Minibinder variants against a probable molybdenum cofactor guanylyltransferase

The target is a probable molybdenum cofactor guanylyltransferase from Eubacteriales.

Target sequence: MYKKERYSAVILAGGKSSRMKTNKAMLNLHGKSLLQIIVDQLTPFFEEILLISNDPDYYRQFGLPIYGDLFANRGPLAGIHAGLEHISGKGAFFIACDMPFFSPLLAGELLAELGQYQVVVPQKGRFLQPLHAAYRKDCLPFIEQTLYSERAKIISFFDLVQVKYYDMNQHPEYNWDRIFFNVNTPEEYRSALLLKEQG

Starting binder sequence: MSEEDEREIDRILDEMEEVLRRLIEREARKEASGESPAEVAQNKQRIYRRVIAKIRAFRERGNPSLLLGILDVNDPEFMRLRERLIKLL

Structure prediction before any mutation:
């Protein structure tokens, strides 16, 4: 007997834009936009997928529910807040639309820990990947407390909840540089084209 | 989801585990023969073993997000099984 997933997926397409010529989520990698690559990988495994954007017209073609954030200009934490506010389940995997090479296996590992922890975030040394991470919906009061206190960094509320730091140094099979590669500039886009051809 | 779909899912998952075990053995042979660098072969074996563990967890819990890792296996025989599985999820 196979049950429906109680966790959702949330794609973050909002926040302050970089100075690219076009919307970076709509950049094409060998026949698919960055956003389409992520949507295609998530769709078979999640009953609920939400898109967080303050510019919904760019993303209407994907047929996903689209929500804006309630905390204008407060950065990615406001996007996480919007995602958690609108999911129907108890938590979600969150992914920034500029990480087209995200690891589905890693995403599944993070979600598996969400029963015990309110946040499950990849870590390598001092670096965290909070935009490729799992969050429980019961983080909402603490995220709101943080947003009202003028602290907008995602990690600012981590002291208030139970966090699992998923230590990537114990998992050498994951290519950190590839998985968390962000496409924010024309140079990074050209690099992504080369990475897609190799992989 | 029909009972026929669930039985077909179980058959596909059985075949996937068998393919992954053969892939692990193949990578071990490549390492031993020098055909593949040890780090590369060992990393592939770690991934395959984790995918097996996730398949088993899915069979116990029924949560499809546990199967996300099947996307990380690029073997042609496995990819054909994956295509069949995704159509049923």
């Amino acid at each position: 007997m196979y049950k429906k997933e109680r966790y959702s997926a949330v794609i973050l397409a909002g926040g302050k834009s970089s100075r690219m010529k076009t919307n970076k989520a709509m950049l094409n990698l060998h026949g698919k936009s960055l956003l389409q690559i992520i949507v295609d990988q998530l769709t078979p495994f999640f009953e609920e997928i939400l898109l967080i954007s303050n510019d919904p017209d760019y993303y209407r073609q994907f047929g996903l529910p689209i929500y804006g954030d309630l905390f204008a200009n407060r950065g990615p934490l406001a996007g996480i807040h919007a995602g958690l506010e609108h999911i129907s389940g108890k938590g979600a995997f969150f992914i920034a639309c500029d990480m087209p090479f995200f690891s589905p296996l890693l995403a599944g590992e993070l979600l598996a820990e969400l029963g015990q922890y309110q946040v499950v975030v990849p870590q390598k040394g001092r670096f965290l990947q909070p935009l490729h991470a799992a969050y429980r919906k019961d983080c909402l009061p603490f995220i709101e407390q943080t947003l009202y206190s003028e602290r907008a960094k995602i990690i600012s509320f981590f002291d208030l909840v139970q966090v699992k730091y998923y230590d990537m140094n114990q998992h050498p099979e994951y290519n950190w540089d590839r998985i968390f590669f962000n496409v924010n500039t024309p140079e990074e886009y050209r690099s992504a084209l080369l990475l897609k051809e190799q992989g | 989801m029909s009972e026929e779909d669930e039985r077909e899912i179980d058959r596909i998952l059985d075949e996937m585990e068998e393919v992954l075990r053969r892939l692990i053995e193949r990578e071990a042979r490549k390492e031993a023969s020098g055909e593949s660098p040890a780090e590369v072969a060992q990393n592939k074996q770690r991934i395959y073993r984790r995918v097996i563990a996730k398949i088993r967890a899915f069979r116990e819990r029924g949560n499809p997000s546990l199967l996300l890792g099947i996307l990380d296996v690029n073997d042609p025989e496995f990819m054909r099984l994956r295509e069949r599985l995704i159509k049923l999820l």

All structures and outcomes here are computed predictions, and none has been checked by experiment.

Candidate 1. What does the replacement I70W do in the binder's third helix?

Result: It is predicted to bind far worse than the starting design, which remains the incumbent, or best design so far. Binder I70 rests against target F45, and with tryptophan there the complex cannot be modelled reliably. The large indole ring may not fit the space that isoleucine fills.

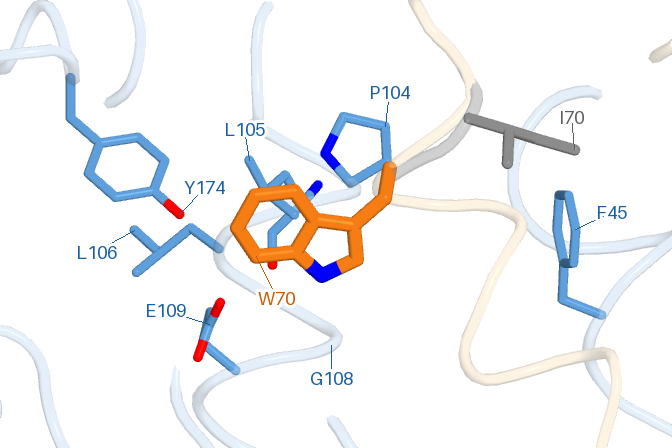
I70W is overlaid on the incumbent's pose near target F45, P104 and L105, with the old side chain gray, the new one orange and target residues blue. Only one of the repeated predictions is pictured each time, with dashes for its possible hydrogen bonds; the discussion ignores those that don't recur across predictions.

Candidate 2. How does the binder fare with F58W/L71M, in its second and third helices?

Result: The pair is expected to reduce affinity sharply. In the incumbent, F58 lies against target Y2, while L71 meets target Q41, F45 and P104. Both replacements are hydrophobic, yet no dependable binding arrangement emerges. Shape may therefore matter, although neither replacement can be blamed alone.

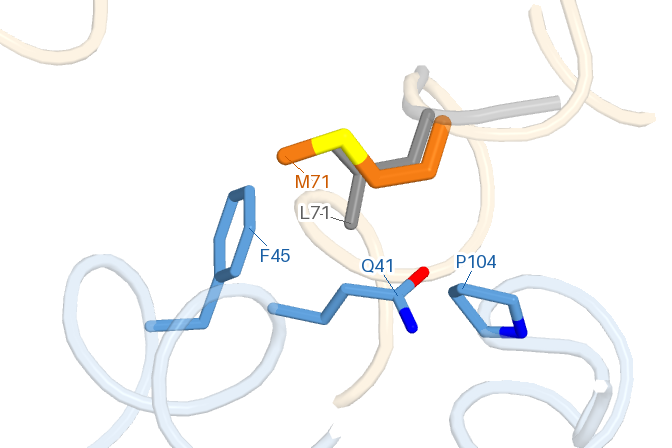
L71M is overlaid on the incumbent's pose beside target Q41, F45 and P104.

Candidate 3. What happens with F58M alone?

Result: This candidate is expected to be a much weaker binder. Its placement on the target is uncertain, leaving no new contacts to interpret. A flexible methionine is plausibly a poor substitute for the flat ring that binder F58 sets against target Y2.

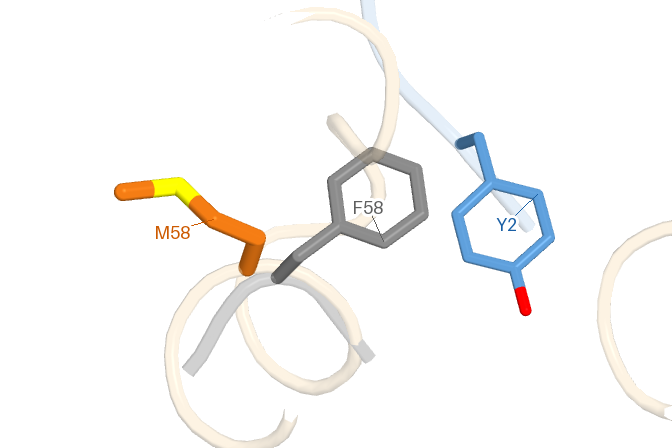
F58M is overlaid on the incumbent's pose beside target Y2.

Candidate 4. What follows from R50K/K87R, in the binder's second and fourth helices?

Result: The pair is predicted to bind far better and becomes the incumbent. Like the arginine before it, binder K50 touches target L105, hydrogen-bonds to target H171 and forms a salt bridge with target E173. It adds a salt bridge to target E109, so the shorter lysine may hold its charge well between the two acids. Nearby, binder K54 loses its packing against target E109. Binder position 87 has no lasting target contact before or after, which points toward R50K without isolating it.

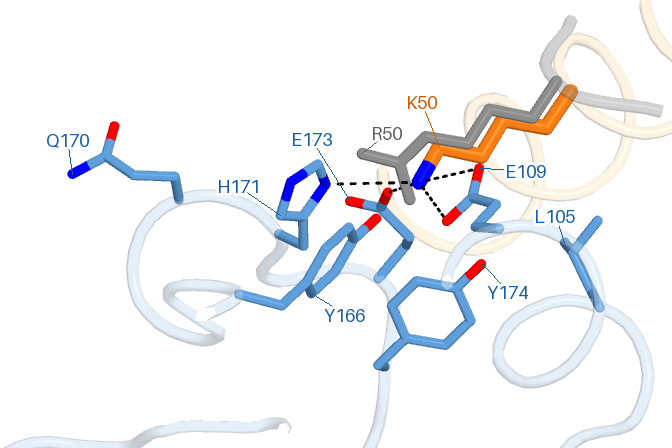
R50K is shown among target L105, E109, H171 and E173.

Candidate 5. What is the effect of R61E/S65A, on either side of the loop joining the binder's second and third helices?

Result: The pair is expected to enhance affinity, and both replacements join the incumbent. Binder R61 only brushes target K3, and E61 has no persistent partner. Binder S65 grazes target F45 and G108, whereas A65 settles against target F46. A small nonpolar side chain may suit this aromatic patch, and alanine also favors helices, but the two replacements' contributions cannot be separated. Elsewhere, binder K50 gains a hydrogen bond to target Y166.

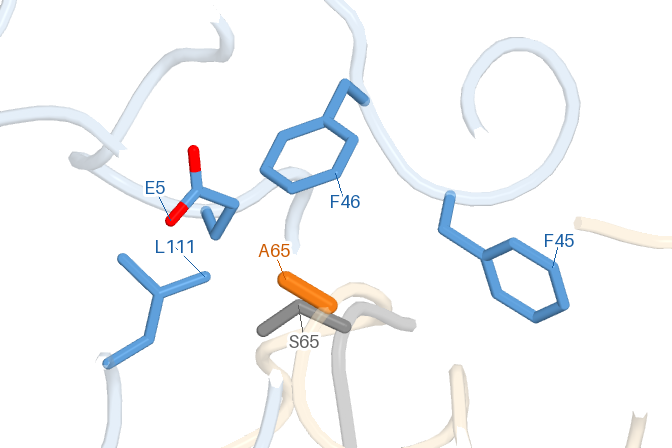
S65A is shown with target E5, F45, F46 and L111.

Candidate 6. How does D10P/R46W, in the binder's first and second helices, compare?

Result: It underperforms badly in silico. The incumbent's D10 hydrogen-bonds to target Y2, and its R46 lies along target P172 and E173. The candidate yields no trustworthy complex. Proline cannot supply that side-chain hydrogen bond and tends to disrupt helices, while tryptophan removes a positive charge beside an acid. Either could be responsible.

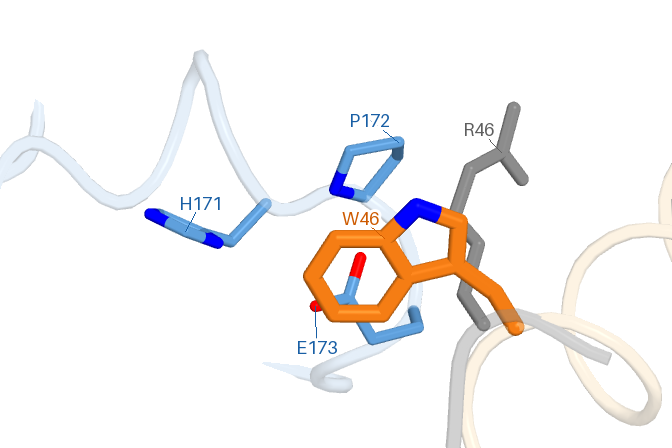
R46W is shown with target H171, P172 and E173.

Candidate 7. What about D10I/R46S at the same positions?

Result: This pair is predicted to be very harmful to binding. Binder I10 cannot keep the hydrogen bond to target Y2 and scarcely reaches the ring. Binder S46 hydrogen-bonds to target E173 but no longer meets target P172, and binder K50 loses its bond to target Y166. Both candidates that remove D10 fare poorly, suggesting that its hydrogen bond matters, though both also replace R46.

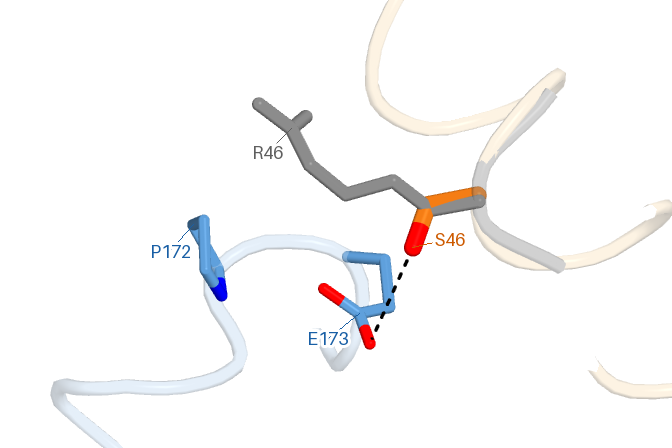
R46S is shown with target P172 and E173.

Candidate 8. What does L71Y/R87K do in the binder's third and fourth helices?

Result: It is expected to reduce affinity greatly. Binder Y71 meets target Q41, F45 and P104 just as leucine does, and binder position 87 still has no stable target contact. The contacts at these positions do not explain the drop. Losses elsewhere, including the hydrogen bond from binder K50 to target Y166, hint that the larger ring may shift the binder.

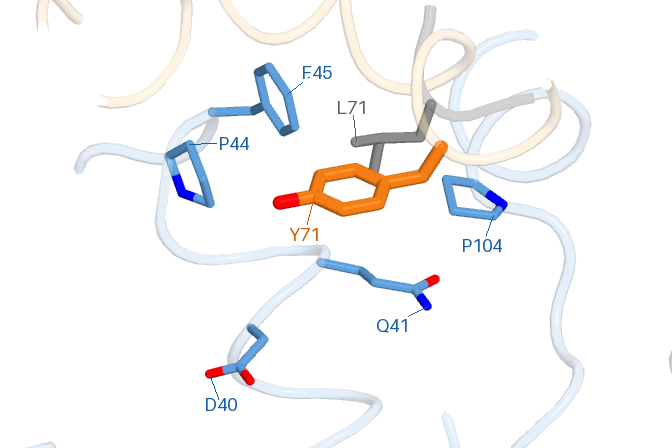
L71Y is shown with target Q41, P44, F45 and P104.

Candidate 9. How does the binder respond to K54L in its second helix?

Result: The candidate is predicted to bind better, and K54L is carried into the incumbent. Binder K54 rests on target E109; leucine keeps that contact and also covers target G108. Binder L66 gains contact with target L111 as well. Glycine has no side chain and leaves the helix surface open, so the benefit plausibly comes from leucine fitting closely over it.

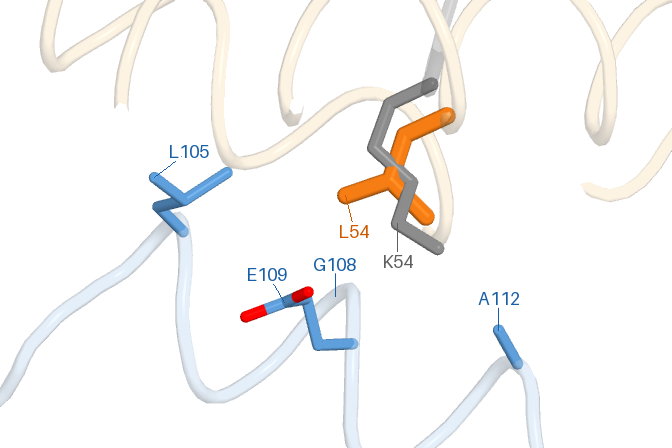
K54L is shown with target L105, G108, E109 and A112.

Candidate 10. What comes of L66K/L67E in the binder's third helix?

Result: The candidate is expected to be a far weaker binder. In the incumbent, L66 nestles against target L111 and A112, and its neighbor L67 against target F45. With both charged, the complex has no reliable modelled arrangement. The likely cost is stripping water from charged groups to press them onto a nonpolar surface.

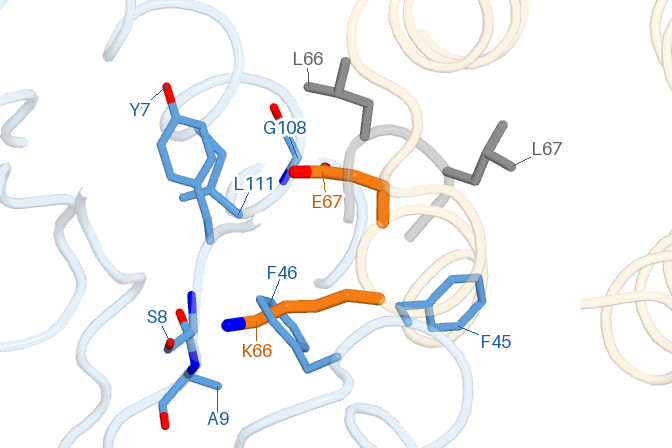
L66K/L67E is overlaid on the incumbent's pose near target F45, F46, G108 and L111.

Candidate 11. Where does K50R/L54E, in the binder's second helix, rank?

Result: It underperforms the incumbent by a wide margin in silico, and its position on the target is unresolved. The pair replaces both the lysine that bridges target E109 and E173 and the leucine that covers target G108. Arginine at binder position 50 allows a defined complex in the starting design, so repulsion between binder E54 and target E109 is a reasonable but unproven suspect.

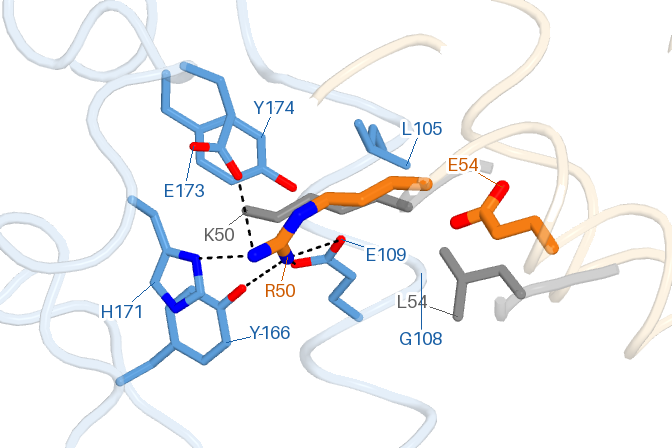
K50R/L54E is shown with target L105, G108, E109 and E173.

Candidate 12. What changes with R46K/L89V, in the binder's second helix and at its C-terminus?

Result: The pair is predicted to be harmless but no real help, so the incumbent stays. Binder K46 keeps contact with target E173 while giving up target P172. Binder V89 loses leucine's contact with target F45 and only skims target P44. The lost contacts seem dispensable, and keeping a long, positive side chain at position 46 may be enough.

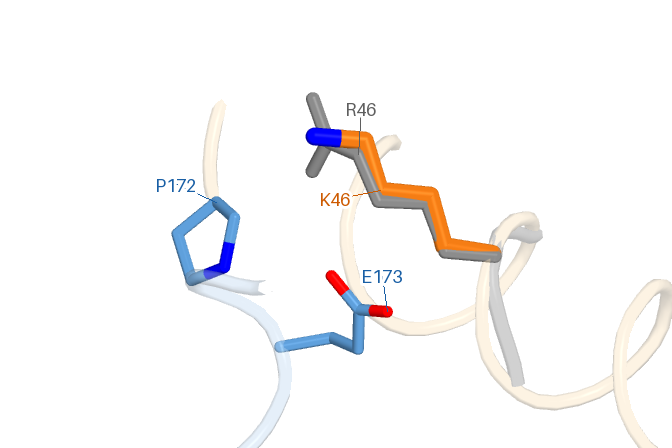
R46K is shown with target P172 and E173.

Candidate 13. How does I9M/I47E, in the binder's first and second helices, perform?

Result: Predicted binding is about the same, and neither replacement is kept. Binder M9 still leans on target Y2, and binder E47 meets target L105 and E173 as isoleucine does. An acid beside target E173 might seem unfavorable, but its charged tip may be free to face water.

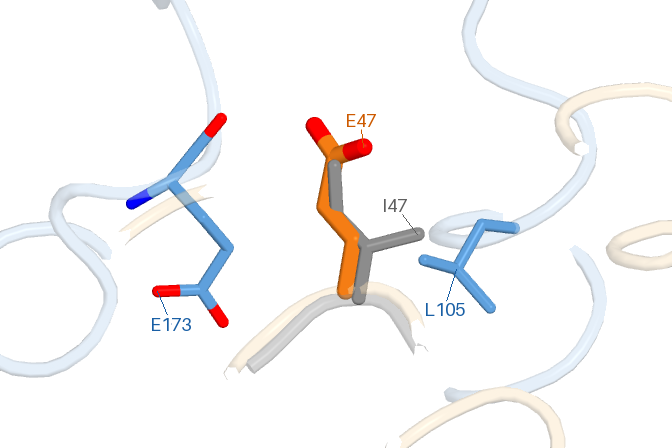
I47E is shown with target L105 and E173.

Candidate 14. What does A65E/L71H do in the binder's third helix?

Result: It is predicted to bind much worse. Binder E65 keeps contact with target F46, reaches target R6 and Y7, and hydrogen-bonds to the latter's backbone, but alanine's backbone bond to target F45 is gone. Binder H71 retains target F45 while losing target Q41 and P104, and binder D72 loses its hydrogen bond to the backbone of target L105. The new contacts apparently fail to offset these losses.

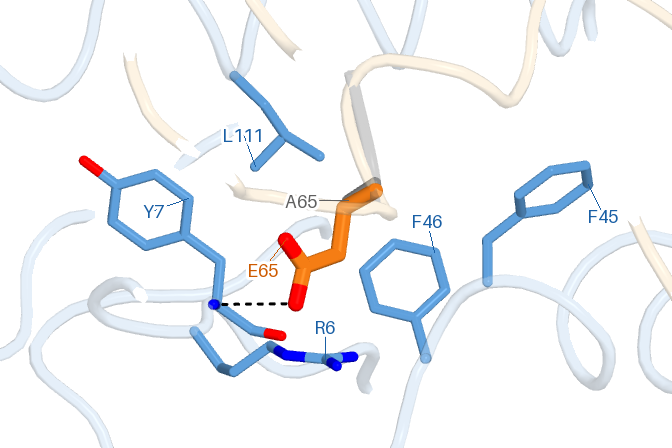
A65E is shown with target R6, Y7, F45 and F46.

Candidate 15. What is the effect of L66A/L71V in the same helix?

Result: The pair is expected to reduce affinity steeply. Binder A66 loses target L111 and A112 and only grazes target G108, while binder V71 keeps target F45 and P104 but falls short of target Q41. Both side chains remain nonpolar, so lost reach at one or both positions is the likely cause.

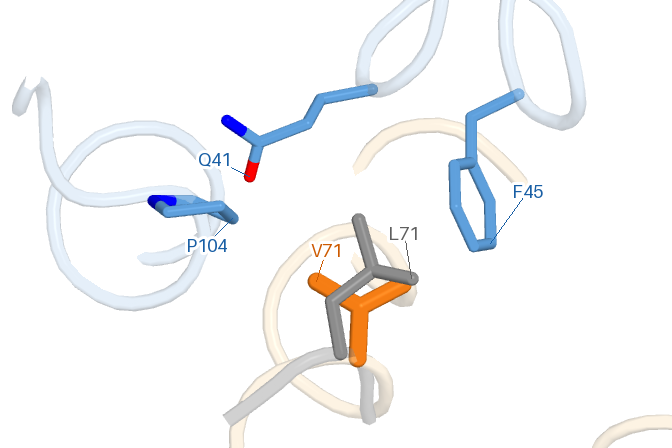
L71V is shown with target Q41, F45 and P104.

The best design overall is candidate 9, which carries R50K/K54L/R61E/S65A/K87R. It is predicted to bind far better than the starting design, and its interface is modelled with confidence.

Its sequence is: MSEEDEREIDRILDEMEEVLRRLIEREARKEASGESPAEVAQNKQRIYRKVIALIRAFREEGNPALLLGILDVNDPEFMRLRERLIRLL

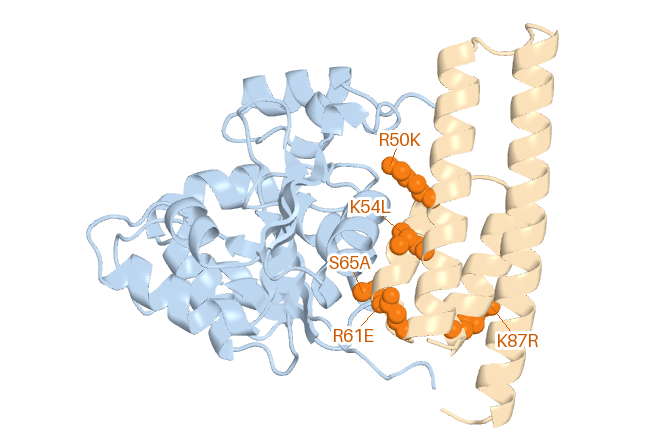
The whole final complex shows the target in pale blue and the binder in pale orange, with side chains that differ from the start as orange spheres.

The predictions favor a binder whose third helix lays well-fitted nonpolar side chains over target F45, F46, P104 and L111: a small alanine at 65, leucines at 66, 67, 68 and 71, and isoleucine at 70. Every candidate that replaces binder L71 fares far worse, though each carries another replacement too. In the binder's second helix, they favor lysine at 50, between target E109 and E173, and leucine at 54, over target G108. Around target Y2, they favor keeping the ring of binder F58 and the hydrogen bond of binder D10.

Binder positions 9, 47 and 89 appear more tolerant, and position 46 accepts lysine. The predictions argue against tryptophan at 70, charges at 66 and 67, shorter side chains at 66 and 71, an acid at 54 and proline at 10, although only the first of these warnings rests on a replacement made alone.